# Antibody mutations at a basic site on mdt-20

A lysine near the C terminus, flanked by other basic residues, marked the site examined on Mediator of RNA polymerase II transcription subunit 20 (mdt-20) from *Caenorhabditis briggsae*. The binder was an antibody Fv.

Target sequence: MGVSWVFEAEQTAKSVERILEGIGAELMGQFQVDVIPYNPATPSTDYATNIVMHHSKCPQSTFSICPKTDFRVSPKAVCDRGFDLILGKLAGGLVIDNAGKIEINGNEYNIHSDWTVRVGTATQGTTVKGVVVEVEYDPTVIIVQCREMMAEFIKQVFNKYHETQPEIFKITEKPERYSTLDTMWQYLQIAAKLRKKT

Starting Fv: VH: EVQLVQSGAEVKKPGATVKISCKVSGYTFTDYYMNWVQQAPGKGLEWMGNVDPRDGVTDYAEKFQGRVTITADTSTDTAYMELSSLRSEDTAVYYCARDRPYWSEMFDPWGQGTTVTVSS VL: DIQMTQSPSSLSASVGDRVTITCKASQSISSHVDWYQQKPGKAPKLLIYAASSLQSGVPSRFSGSGSGTDFTFTISSLQPEDIATYYCQQSYDDPYTFGGGTKVEIK

Structure prediction before any mutation:
């Protein structure tokens, strides 16, 4: 696991994949991310919409975030997959919003062993909402060690998107190691934006 | 206790500008969006726009685009709505209302309302 | 823009009556409908969110249902303090839009 920069692409998934193939990227397989909203059945004074997420890179994990405007203050957890079973059995606790669910499905590529690039199509039900790209730099979990290199990589490969850094990258000092929850926050933010597209 | 306290009633002439404040307490101001809603006398509710207090990013309804400015001051935990080039049809009660980001779909609580009267 | 068509515009009922108000969205909005009560001279108050979830402190005689385009708000047994105008609102997409309101009165 490394540091990821997730963004929405304006091009089609095929167009993005052609760019990657043109620079010698090796197709490694498929990936999936899902973003599943759960609403409280009875209102909580603590404003508890829970966003439950999965990433195929972490097949044993369920991610839960109760999002506020800022990642640092948003309650969040990494659970094992048993959490999914508990959610399905909480009568009166949480209600799944299936219509609000966003699924991102696509292909994973490797470039020069250090870079993994995931290109996915986001859908809500049967409606295509956009294209999502995740660029992961595998060798480190420290943002300040790689964020400029990642921006240059994105600039060289795509010639755009590099000027709009993820919110998590703008922290001038982060004492904690980068984790998969930081990646899932980026997917959550993008999914929330894509959900509102008409 | 969560509270949104708005500034007092205003009387303005056509063409003037009004700026209404909404001071919050009882929660972290930067955790939620702040919305503004207009209600003309005897009429329903109409969304004007919102602001994310954390970064100042706004979204405005088309009807008010170009005349409305919504801001947030995190040092005083106060949101502002400024409406320029006032017309007689802008006579209304104006509400601030708190909203959650990301799949947030409810306005709760609301401010007490500010009456603005525009008369020649 | 998503139009919310609310009906009826007004109604009059007796204490204890079941009251039903409907909203129809111009496109599917999943369950992203909220219901507000506005008493005369007061700010709106949230009663129901996410189509059917009852806000904390709201009496159980209030309920909501629906998904997609058709939504219903119900007062199971009307009380004198329920005199108000009720509004639906969609929060699915910008601009957030309200229904025209339903004025509820006691006979």

All structures and mutational effects were computed, and none was measured experimentally. Each step mutated the template, the best design up to that point. Antibody residues are marked VH or VL, unmarked residues belong to the target, and numbering is sequential along each chain.

## 1. CDR-H3 and CDR-L3

Together, VH P101W, VL D93W and VL D94E were predicted to be neutral. VH W101 lay against Q189, VL W93 met Q124, K196 and T198, and VL E94 formed a backbone-to-backbone hydrogen bond with K196. The starting Fv, which had no reliable pose for comparison, remained the template.

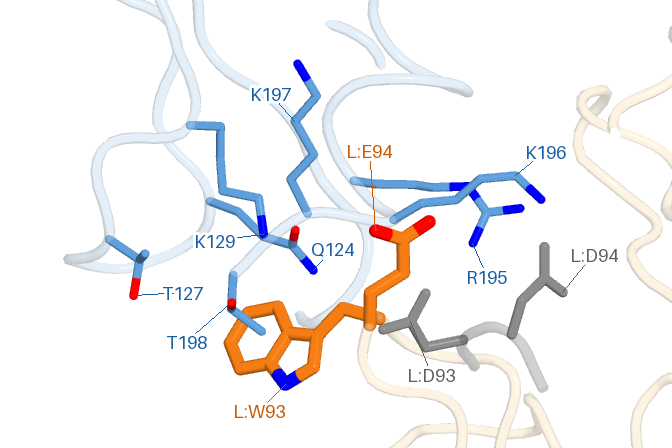
VL D93W and D94E near Q124, K196 and T198, with old side chains gray, new ones orange and target residues blue. The close-ups each come from a single predicted structure, whose polar contacts are dashed; the text goes by what most predictions agree on, which may be fewer bonds.

## 2. Three loops

VH W103V with VL Q55V and VL Y92Q scored level with the template. Neither design could be placed reliably on the target, so contacts offered no explanation.

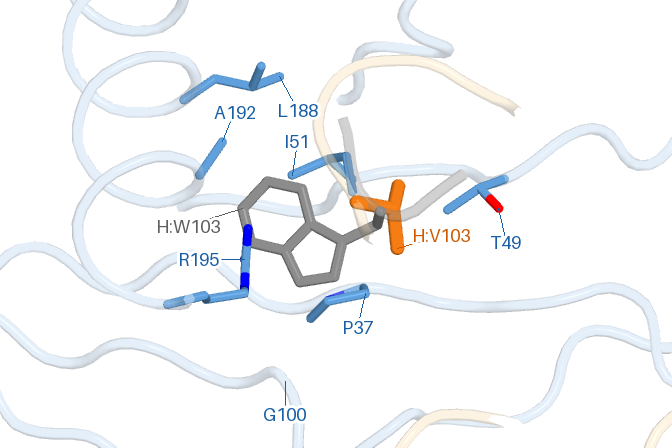
VH W103V near P37, I51 and L188.

## 3. Acids and aromatic rings

The combination of VH V57E, VH E105D, VH M106W and VL H32Y scored far above the template and replaced it. A defined pose emerged, with VH D105 in CDR-H3 forming salt bridges to the helical residues R195 and K196, and VL Y32 resting on R195. VH W106 only grazed N39 and T49, and VH E57 made no lasting contact. No single mutation could be credited.

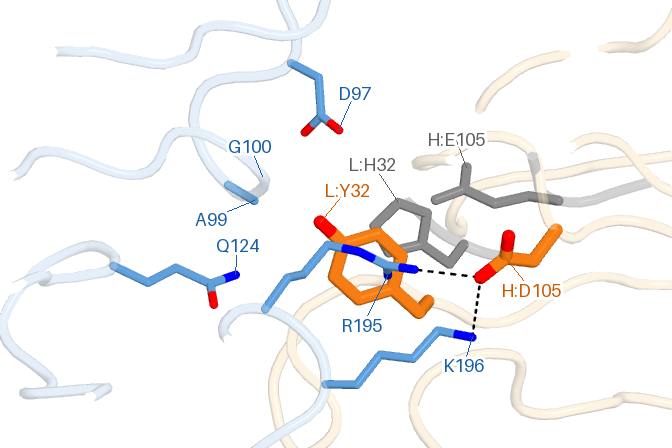
VL H32Y and VH E105D beside R195 and K196.

## 4. Neighbors in CDR-H3

Pairing VH D105E with VH W106S was predicted to be deleterious. The pose shifted, the longer acid bridged K196 but not R195, and serine lost the tryptophan's light contacts. Either mutation could have been responsible.

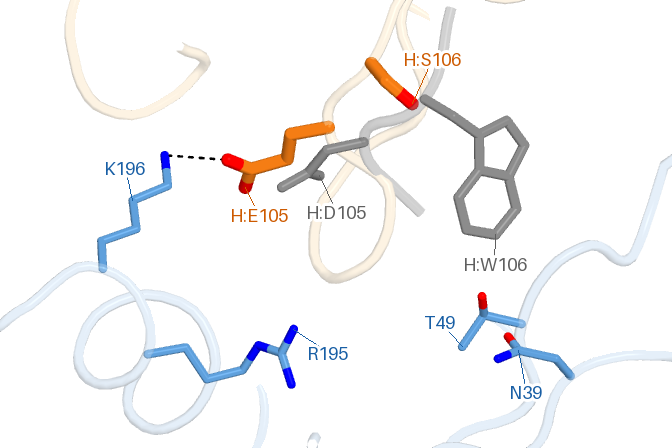
VH D105E and W106S with N39, T49, R195 and K196.

## 5. Three reversions and a leucine

VH E57V, VH D105E, VL Y32H and VL Y92L had a neutral predicted effect and were not kept. Here VH E105 held both salt bridges, and VL H32 hydrogen-bonded to the backbone of R195 and K196. VL Y92L traded a hydrogen bond to K129 for packing against K196.

This variant differed from the start only by VH M106W and VL Y92L, hinting that the tryptophan mattered more than its sparse contacts suggested.

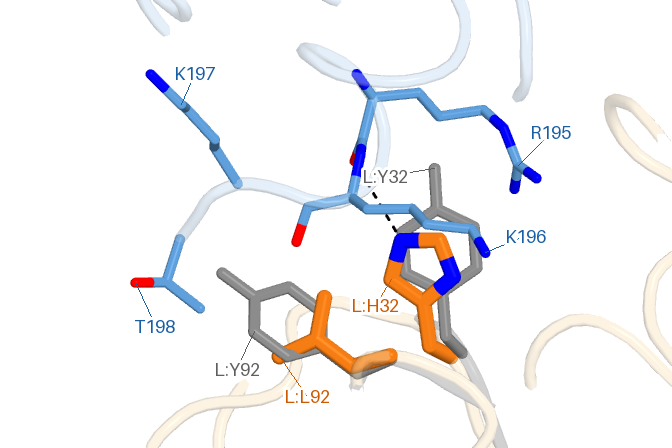
VL Y32H and Y92L near R195 and K196, with the old binder laid onto the new pose.

## 6. A charge in CDR-L1

VL Y32D scored below the template. Where tyrosine had packed against R195, aspartate formed a salt bridge, but VH D105 lost its own bridge to that arginine. VH W103 also lost a hydrogen bond to the G100 backbone. The two acids may have competed for one partner.

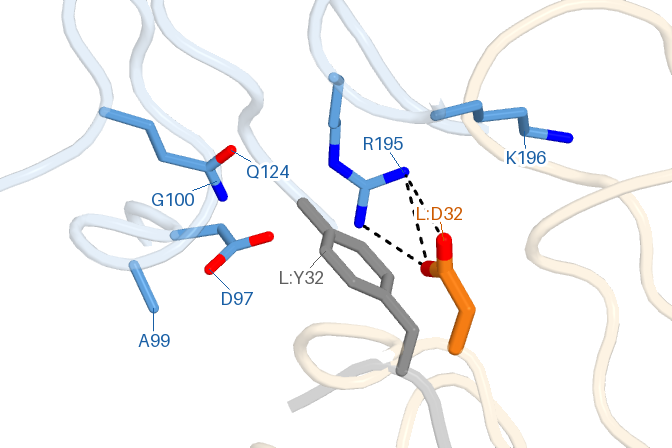
VL Y32D near D97 and R195.

## 7. An amide in CDR-L3

VL D94Q was predicted to be strongly beneficial and entered the template. Aspartate had only brushed K196, whereas glutamine hydrogen-bonded to its backbone and packed against K196 and T198. A longer, neutral side chain able to donate hydrogen bonds probably suited this chain end better.

The pose also shifted: VH D31 lost its salt bridge to K68, while VH D52 and VH D55 gained bridges to K193.

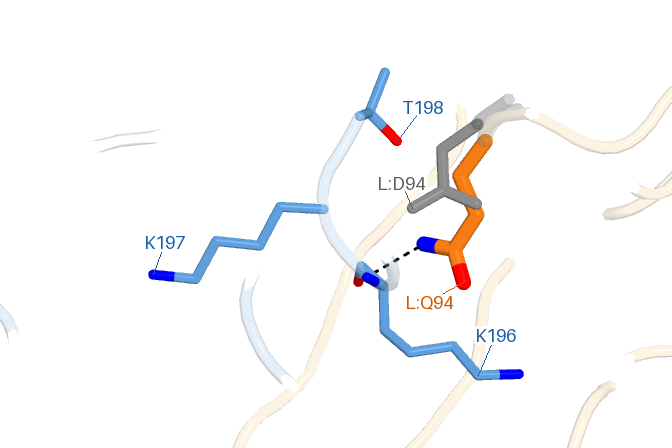
VL D94Q beside K196, K197 and T198, with the old binder laid onto the new pose.

## 8. Tyrosine in CDR-H2

VH N50Y scored about the same as the template. The ring reached K196, where asparagine had made no stable contact, but VH D59 lost its hold on K197 and T198. Gains and losses may have cancelled.

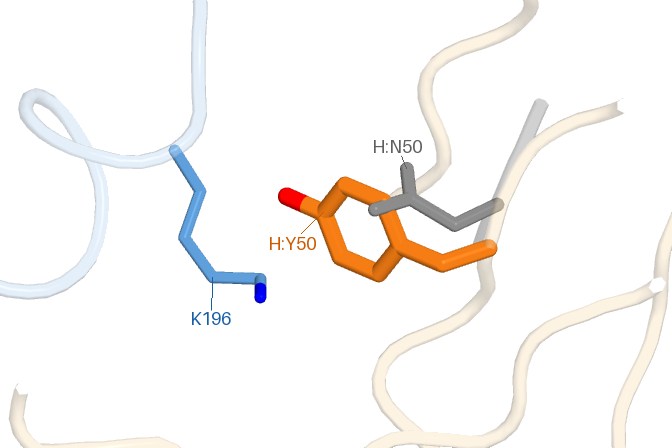
VH N50Y beside K196.

## 9. Serine in CDR-H2

For VH N50S, the prediction was neutral. Neither small polar residue engaged the target steadily, which probably explained the tolerance, and asparagine stayed.

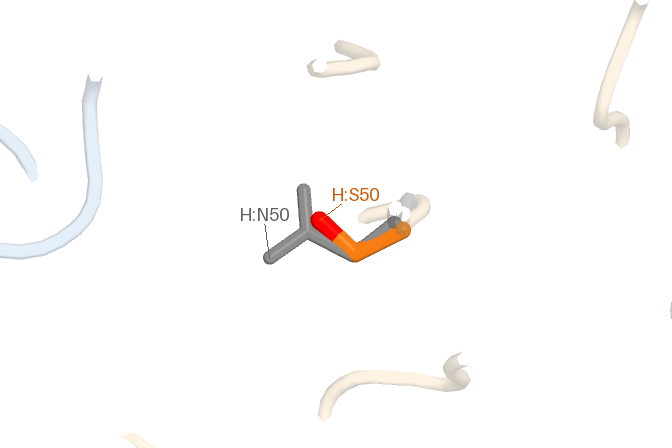
VH N50S, with no target residue near enough to draw.

## 10. Tryptophan in CDR-H3

VH D105W was predicted to be deleterious. The indole lay against R195 and K196, but both of the aspartate's salt bridges disappeared. Packing apparently could not replace charge pairing here, even though VL D93 gained a bridge to R195.

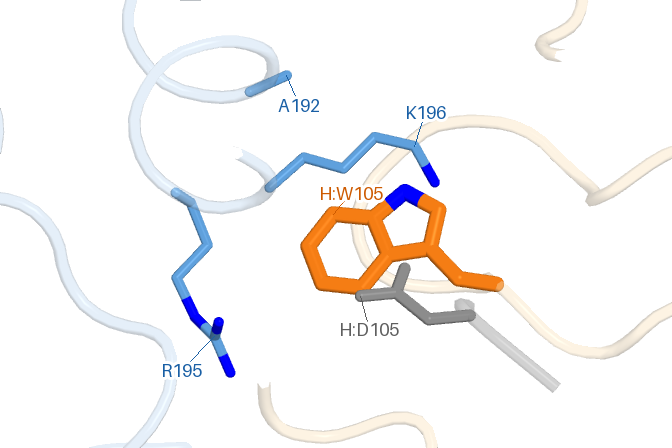
VH D105W with A192, R195 and K196.

## 11. Tryptophan in CDR-H2

VH N50W scored slightly above the template and was carried forward. Unlike asparagine, tryptophan packed against K196 and K197 and hydrogen-bonded to the K196 backbone. That bond and the wider reach, both absent with tyrosine, may have supplied the small advantage.

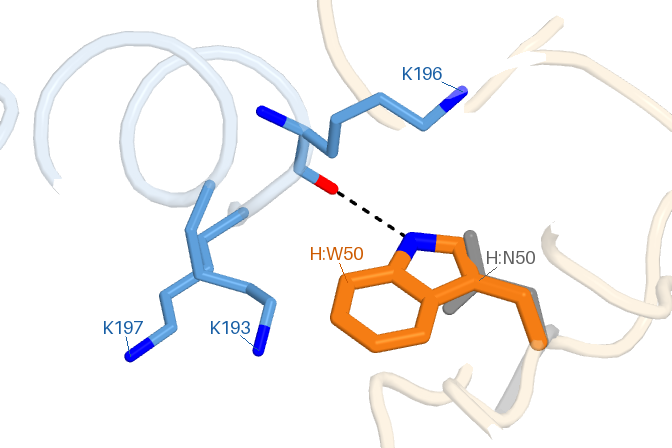
VH N50W among K193, K196 and K197.

## 12. Valine in CDR-L2

The predicted effect of VL S52V was neutral, and the template stood. Serine had no steady partner and valine only skimmed the loop residue P43, suggesting a peripheral position.

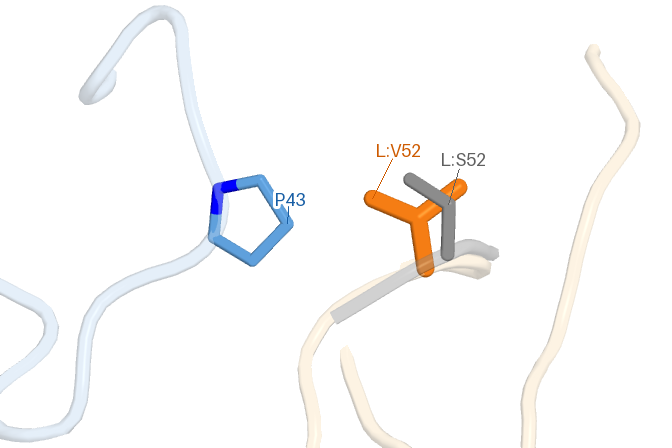
VL S52V near P43.

## 13. Both CDR3 loops

With VH W103N, VH S104V, VL Y92W and VL Q94N, the design scored far below the template. VH W103 had occupied a largely hydrophobic patch including V35, P37, I51, L188 and A192, and had hydrogen-bonded to the G100 backbone. In the shifted pose, asparagine made only a hydrogen bond to N39.

VH V104 gained packing against R195 and K196, and both VL positions kept many of their contacts. Loss of the indole was therefore the likeliest cause, although it was not tested alone.

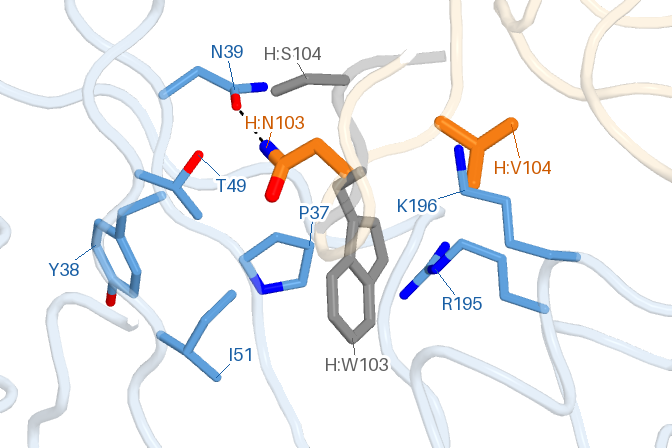
VH W103N and S104V near P37, N39, I51 and R195.

## 14. CDR-H2 and CDR-H3

VH W50Q, VH D55W and VH D105Y were jointly predicted to be strongly deleterious. As the pose moved, VH Q50 hydrogen-bonded to K196 without the former packing. VH W55 met T69 and D70 instead of bridging K193, and VH Y105 merely packed against R195 and K196. The lost salt bridges plausibly contributed, in line with step 10.

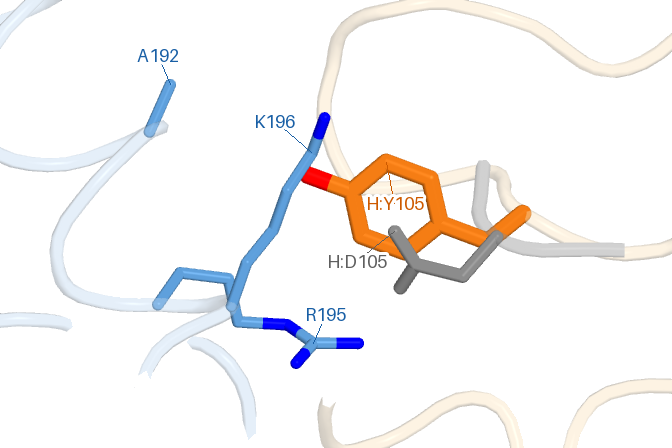
VH D105Y with A192, R195 and K196.

## The final template and the target's preferences

The best design came from step 11 and scored far above the start. It carried VH N50W, V57E, E105D and M106W, with VL H32Y and D94Q.

Final Fv: VH: EVQLVQSGAEVKKPGATVKISCKVSGYTFTDYYMNWVQQAPGKGLEWMGWVDPRDGETDYAEKFQGRVTITADTSTDTAYMELSSLRSEDTAVYYCARDRPYWSDWFDPWGQGTTVTVSS VL: DIQMTQSPSSLSASVGDRVTITCKASQSISSYVDWYQQKPGKAPKLLIYAASSLQSGVPSRFSGSGSGTDFTFTISSLQPEDIATYYCQQSYDQPYTFGGGTKVEIK

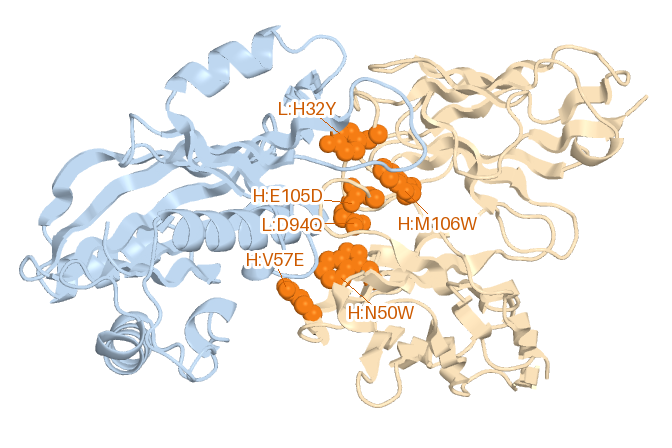
The final complex, with the target pale blue, the binder pale orange and side chains differing from the start as orange spheres.

The predictions favored acids facing the target's basic C-terminal stretch. VH position 105 did best with a carboxylate reaching both R195 and K196. In the final model, VH D99 also paired with K196, while VH D52, D55 and E57 surrounded K193.

They also favored a large aromatic side chain at VH 103 on the hydrophobic patch, and neutral hydrogen-bond donors near the K196 backbone: glutamine at VL 94 and, more weakly, tryptophan at VH 50. VH W106, which finally rested on Y47, appeared worth keeping, on less direct evidence.

The changes to avoid, by these predictions, were replacing the bridging acids with aromatic rings, adding a rival acid at VL 32 and, probably, shrinking VH W103.